Designing a minibinder against the carbamoyl phosphate synthase small chain

An arginine stands out at this site, sharing a helix with a methionine and a leucine, close to a strand that a binder can pair with. The target is the type-1 glutamine amidotransferase domain of the carbamoyl phosphate synthase small chain from Archaeoglobus fulgidus.

Target sequence: EVVLVDCGVKMSIVRQLLKRGVNLTVVPYDFPAEKIKEMNPDGVFISNGPGDPARVKPTIETIRKLAGQIPMAGICLGHQLTALALGAKTFKLKFGHHGSNQPVKDFETGRVFISSQNHNFAVDTKTLPKEFEVTQINLNDHTVEGMVHKDFPLITVQYHPEAGPGPHDTYFFFDRYVDMLREYR

Starting binder, 74 residues: SHAMRLRFLSKEGNVTRFEVTTAGTRLLVVIIDDGGYIVVRVISPARDDPSQEYTDDDLQEIIRRAKREWRRRQ

Co-folded model of the target and the binder:
Amino acid sequence: EVVLVDCGVKMSIVRQLLKRGVNLTVVPYDFPAEKIKEMNPDGVFISNGPGDPARVKPTIETIRKLAGQIPMAGICLGHQLTALALGAKTFKLKFGHHGSNQPVKDFETGRVFISSQNHNFAVDTKTLPKEFEVTQINLNDHTVEGMVHKDFPLITVQYHPEAGPGPHDTYFFFDRYVDMLREYR
Amino acid sequence: SHAMRLRFLSKEGNVTRFEVTTAGTRLLVVIIDDGGYIVVRVISPARDDPSQEYTDDDLQEIIRRAKREWRRRQ
């Protein structure tokens, strides 16, 4: 049972979670953190969405209240909102990352894969608290593409893992999240 | 390309349940009106059947039609 906070979610994200046996409860972006806690979910997932992450204040507050209490993941906007909630900053990319042609390196496996991205903001690496570990980077400009929290179960990626165009698919992100949920049961 | 069938199952207080069949897949869609927040649960009973493929468009239509039917019943 996962609560998905809908900031403009792509159905492919919903479908990838459902395919892995995850039952989803989709809540609006401004759904109170207290009501999420009352549902006693196994995890919280912060969706993708449009626009400047700094404007999505209710979701930032929800992440701030729930991180460290419930296993959490985020994709694209959710990655950025999570970073903001926990003390990092974002910045606007000059041209953005748009297309199915963005090379990302995953430090755990050492592999490079091509990712699908569609965003104008990125997490400012220099502002990341020490408690975050950068797990993936964009090889073109070295921006953060994946991170975990060292102290509690939280994993996010900037790219869209549901749309893996290159020789290696990117669906492993969803497997990592489900594994994290099982470990923290 | 697959016909979608939506079937009302129950309404108990603020909880309305639908069964949706599309592309050979059966989903349970539950709409909960929590103080004006519209919460949607999606449950897939066939969790280990990778041969059953509904598209993103199918899923979007499923949710859209369930919400529309829920609204009509208000």

None of these binders has been made or assayed, so every structure and outcome is computed.

At the start, the binder's fourth strand pairs with target L24 and V26, while its helix lies against target M11, R15 and L18. We compare each variant with the parent sequence, the best design so far, and carry mutations forward only when they improve on it.

1. Is binding preserved in the Y54D variant? No, it is predicted to fall sharply. In a binder loop, Y54 rests against target R15, and aspartate trades that contact for a salt bridge. Binder T25 now reaches R15 too, but binder Y37 loses target P28 and binder V42 loses target L18. The ring probably supports the interface in a way that an opposite charge cannot replace. We keep tyrosine.

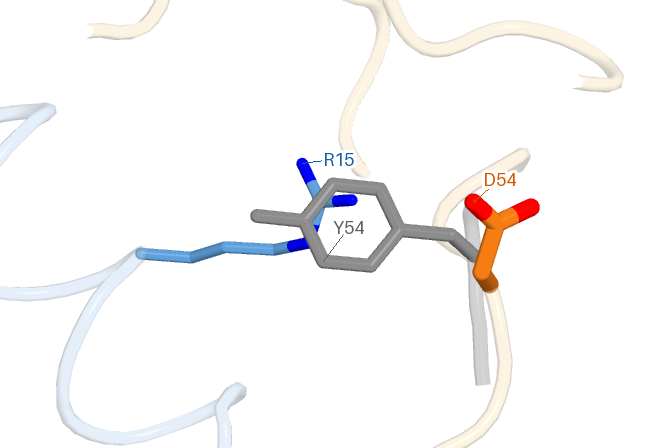
Y54D beside target R15, with the old binder laid onto the new pose, the old side chain in gray, the new in orange and the target in blue. Each close-up shows one of several predicted models, with close polar atoms joined by dashes; the discussion ignores those that don't recur across predictions.

2. V40I with R47K: good idea or bad idea? Neither, really, as predicted binding holds steady. Both sit on the binder's fourth strand. Position 40 keeps its backbone hydrogen bond to target V26, and lysine lies more fully against target G21 than arginine does. Elsewhere, contacts come and go, and neither mutation is kept.

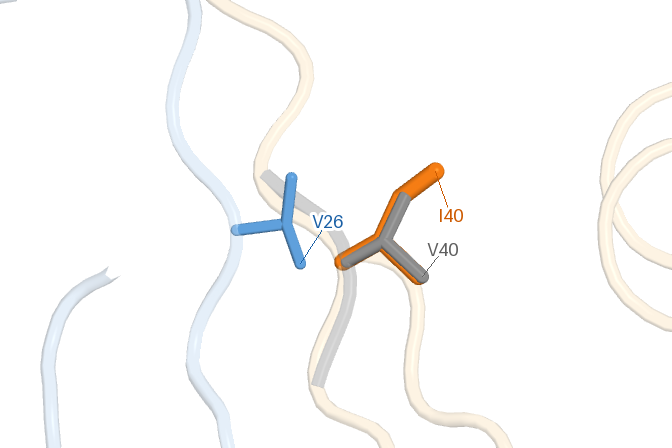
V40I beside target V26.

3. What would you expect V42I to do to binding? Probably strengthen it slightly, says the prediction. Both residues pair with target L24 through the strand backbone and lean against target L18. The partners are unchanged, but the extra carbon may fit that leucine more snugly. I42 enters the parent sequence.

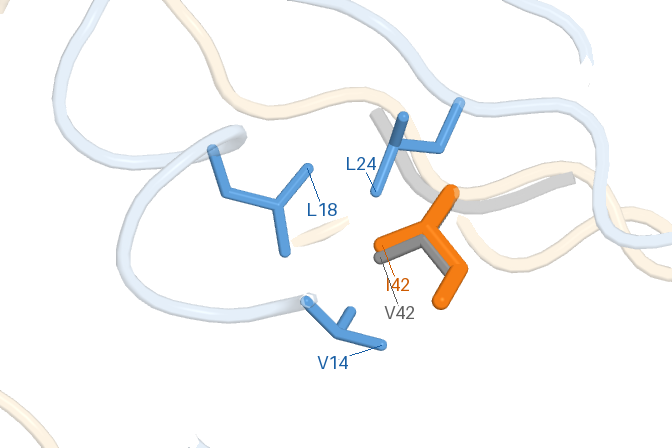
V42I with target V14, L18 and L24.

4. What is the predicted effect of T21V? Neutral. On the binder's second strand, neither residue holds a contact with the target, so the lost hydroxyl has no partner there. Binder R47 settles against target R20 and G21 without evident benefit. Threonine stays.

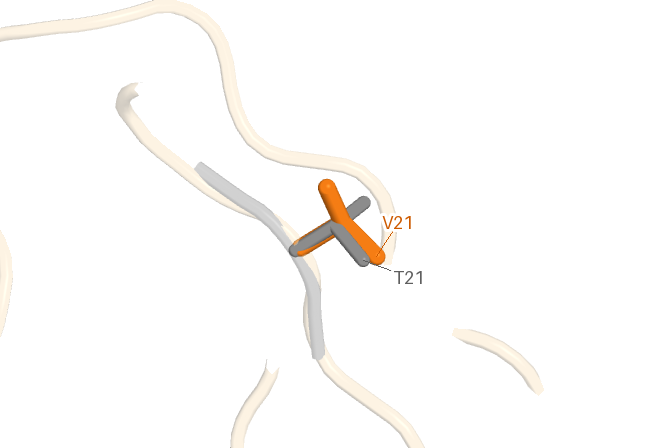
T21V, with no target residue near enough to draw.

5. Say we build in D34E: gain, loss or no real change? No real change in modelled binding. From the third strand, either acid touches target F31 and forms a salt bridge with target K35. The flexible lysine seems to accommodate both lengths, and we retain aspartate.

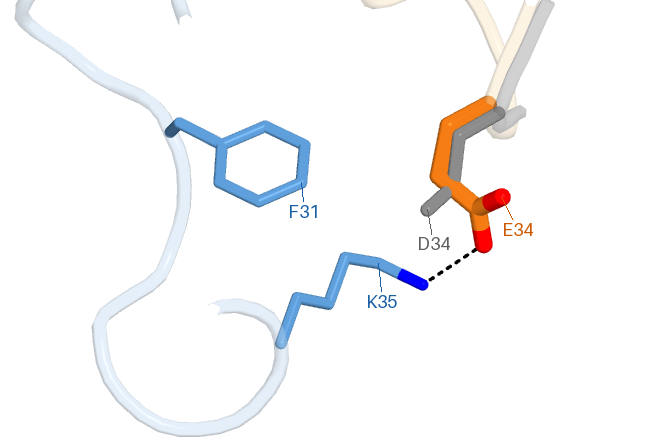
D34E with target F31 and K35.

6. Is V40I alone predicted to improve on the parent sequence? No, the two are roughly equal. The hydrogen bond to target V26 joins backbone to backbone, and isoleucine supplies it just as valine does. Binder D48 also meets target R20, to no apparent advantage. Valine remains.

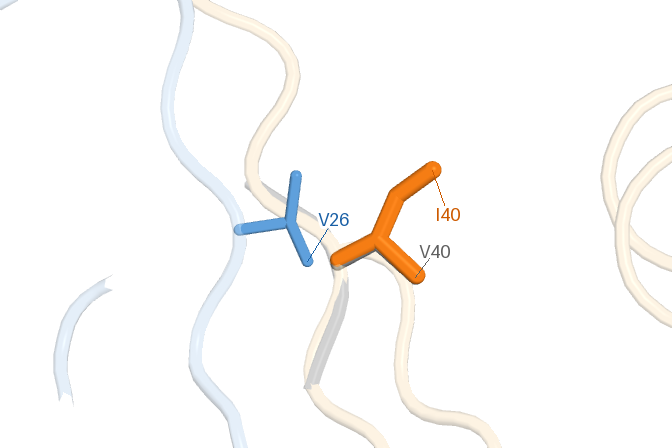
V40I next to target V26.

7. Does the L27F variant preserve binding? Preserved and improved, in the prediction. Neither residue at this third-strand position makes lasting contact with the target, so the contacts do not explain the gain. Phenylalanine might fill out the binder's own core, though that is conjecture. F27 is carried forward.

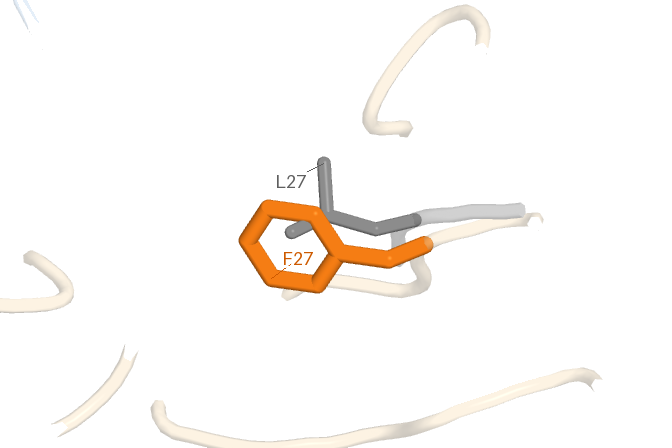
L27F, with no target residue within drawing range.

8. Is Y37W a good idea or a bad one? Neither, since computed binding stays level. From the fourth strand, tyrosine covers target P28, D30, F31, P32 and K35, and tryptophan covers all but K35. Either aromatic face appears to suit this target loop. We stay with tyrosine.

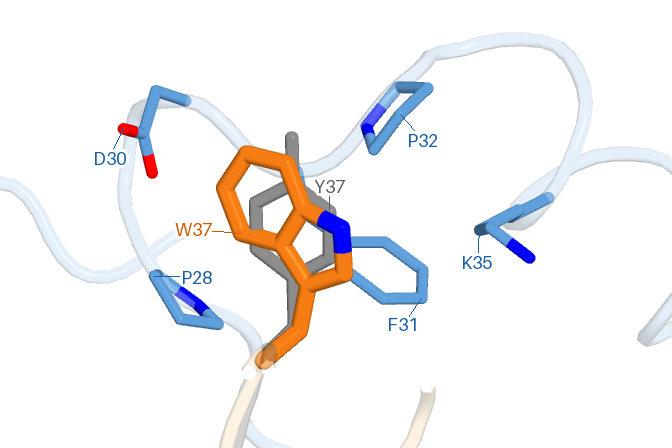
Y37W with target P28, D30, F31, P32 and K35.

9. What should we expect Q52D and Q60D together to do to binding? Weaken it, according to the prediction. Loop position 52 has no settled target partner before or after, while helix position 60 touches target M11 in both. Binder E53 gains a salt bridge to target K19, but hydrogen bonds to target T25 and N23 disappear. A charge against nonpolar methionine may be costly, yet we cannot blame either mutation alone. Both are dropped.

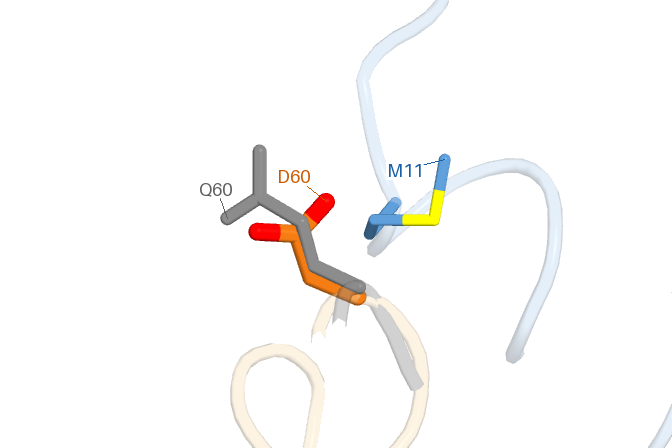
Q60D beside target M11.

10. In brief, what is the predicted effect of I43A with A66S? Slightly positive. On the fourth strand, isoleucine only grazes target N23, and alanine brushes N23 and L18. Helix position 66 has no regular target contact in either form. Binder S44 gains a hydrogen bond to the backbone of target L18, perhaps because a smaller neighbor lets the strand settle. We cannot divide the credit, and both mutations join the parent sequence.

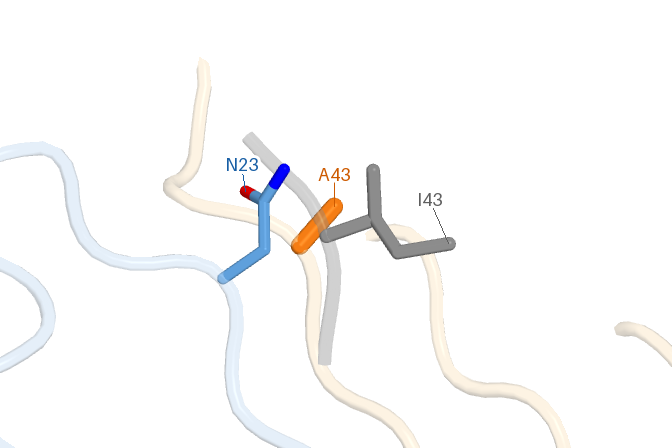
I43A beside target N23.

11. Suppose we introduce P45T: gain, loss or no real change? A slight predicted gain. Proline skims target L18, whereas threonine has no persistent target contact. Binder A43 now rests against target N23, although binder S44 loses its hydrogen bond to L18. These exchanges offer no clear explanation, but threonine generally suits a strand better than proline does, which may help here. T45 is kept.

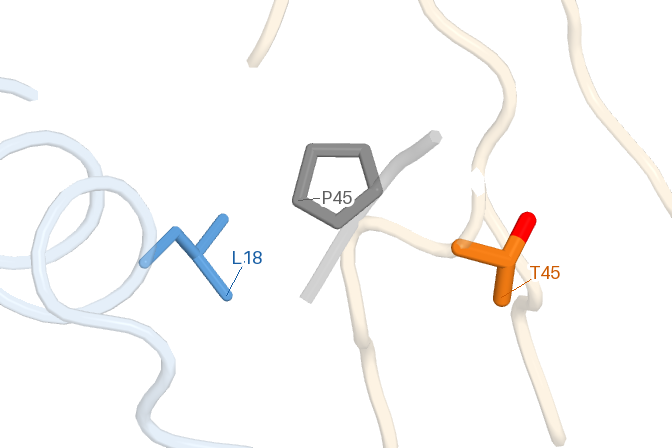
P45T near target L18.

12. Is the P50E variant predicted to be an improvement? No, it is a step backward. Neither residue at this loop position engages the target steadily, and the contacts gained elsewhere, with target K35 and S12, do not account for a loss. Proline may be holding the binder's loop in a useful shape. It stays.

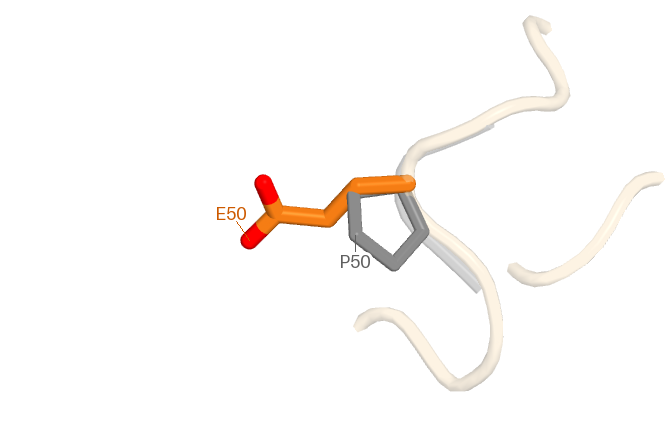
P50E, with no target residue close enough to show.

13. Is binding preserved with D56H? Yes, it is predicted to be essentially preserved. On the binder's helix, histidine still touches target M11 and S12 but gives up the salt bridge to target R15. Binder E53 picks up that arginine, which may compensate. The bridge from binder R41 to target E1 also lapses. The parent sequence is unchanged.

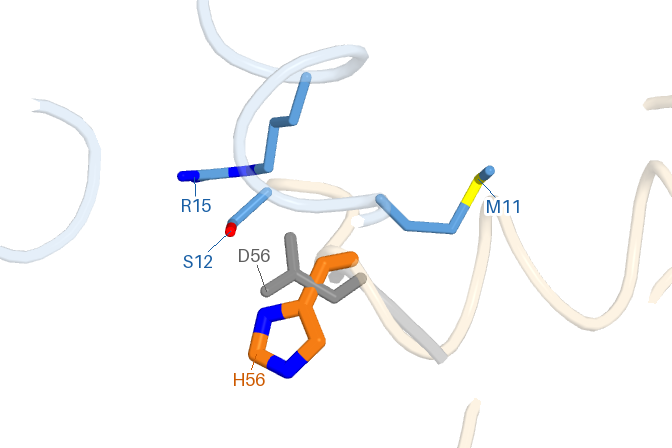
D56H with target M11, S12 and R15.

14. And V40I in the present parent sequence: good idea or bad? Neither, with predicted affinity holding steady. The backbone bond to target V26 persists, and binder Y37 regains target K35. The added carbon again seems to contribute little, so we keep valine.

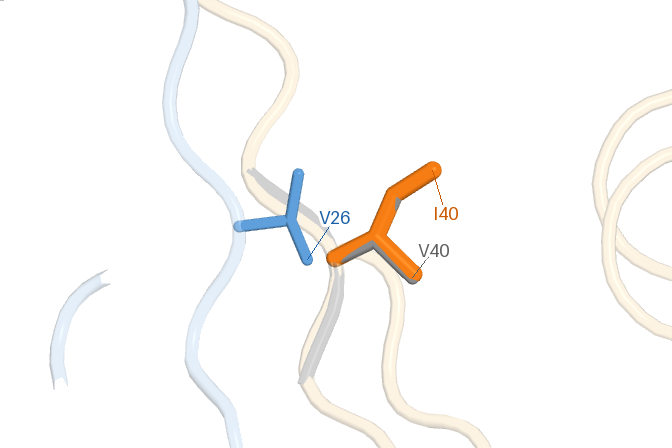
V40I alongside target V26.

15. What, if anything, would you expect V40W with D56N to do to binding? Probably nothing, as computed. Tryptophan keeps the backbone bond to target V26 and also lies against that residue. Asparagine retains target M11 and S12 but loses the salt bridge to target R15, which binder E53 again takes up. The mutations may each be neutral or may offset one another. Neither is adopted.

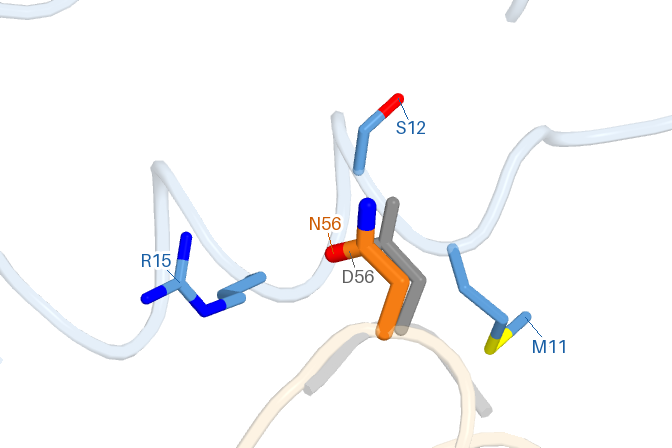
D56N with target M11, S12 and R15.

The best design overall is variant 11, which carries L27F, V42I, I43A, P45T and A66S and is predicted to bind far better than the start.

Final sequence: SHAMRLRFLSKEGNVTRFEVTTAGTRFLVVIIDDGGYIVVRIASTARDDPSQEYTDDDLQEIIRRSKREWRRRQ

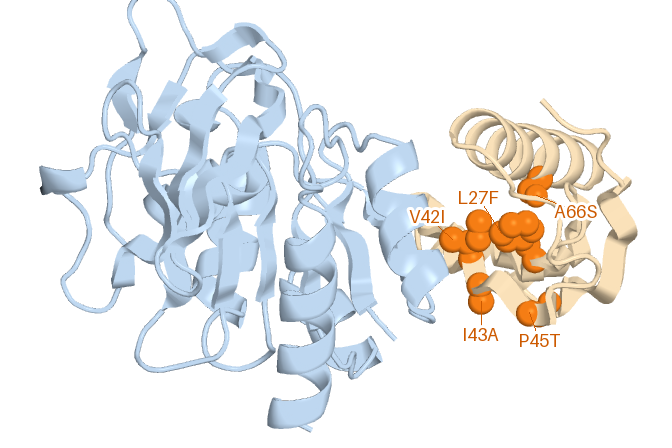
The final complex, with the target in pale blue, the binder in pale orange and the side chains that differ from the start as orange spheres.

So what does this target want? The predictions favor a binder strand whose positions 40 and 42 pair with the backbones of target V26 and L24. Position 40 tolerates larger nonpolar side chains, while 42 slightly prefers isoleucine to valine against target L18. Binder V39 covers target V27 and F31, either tyrosine or tryptophan at 37 covers the loop around F31, and either acid at 34 meets target K35. Binder R41 reaches target E1 and T25. On the binder's helix, nonpolar L59 and I63 join Q60 around target M11.

Against target R15, the predictions strongly favor tyrosine over aspartate at binder position 54, whereas the charge at 56 appears dispensable with E53 nearby. They also favor F27, T45 and the pair A43 and S66 in the binder, despite little direct contact with the target. They argue against Y54D above all, and against P50E and the combination of Q52D with Q60D.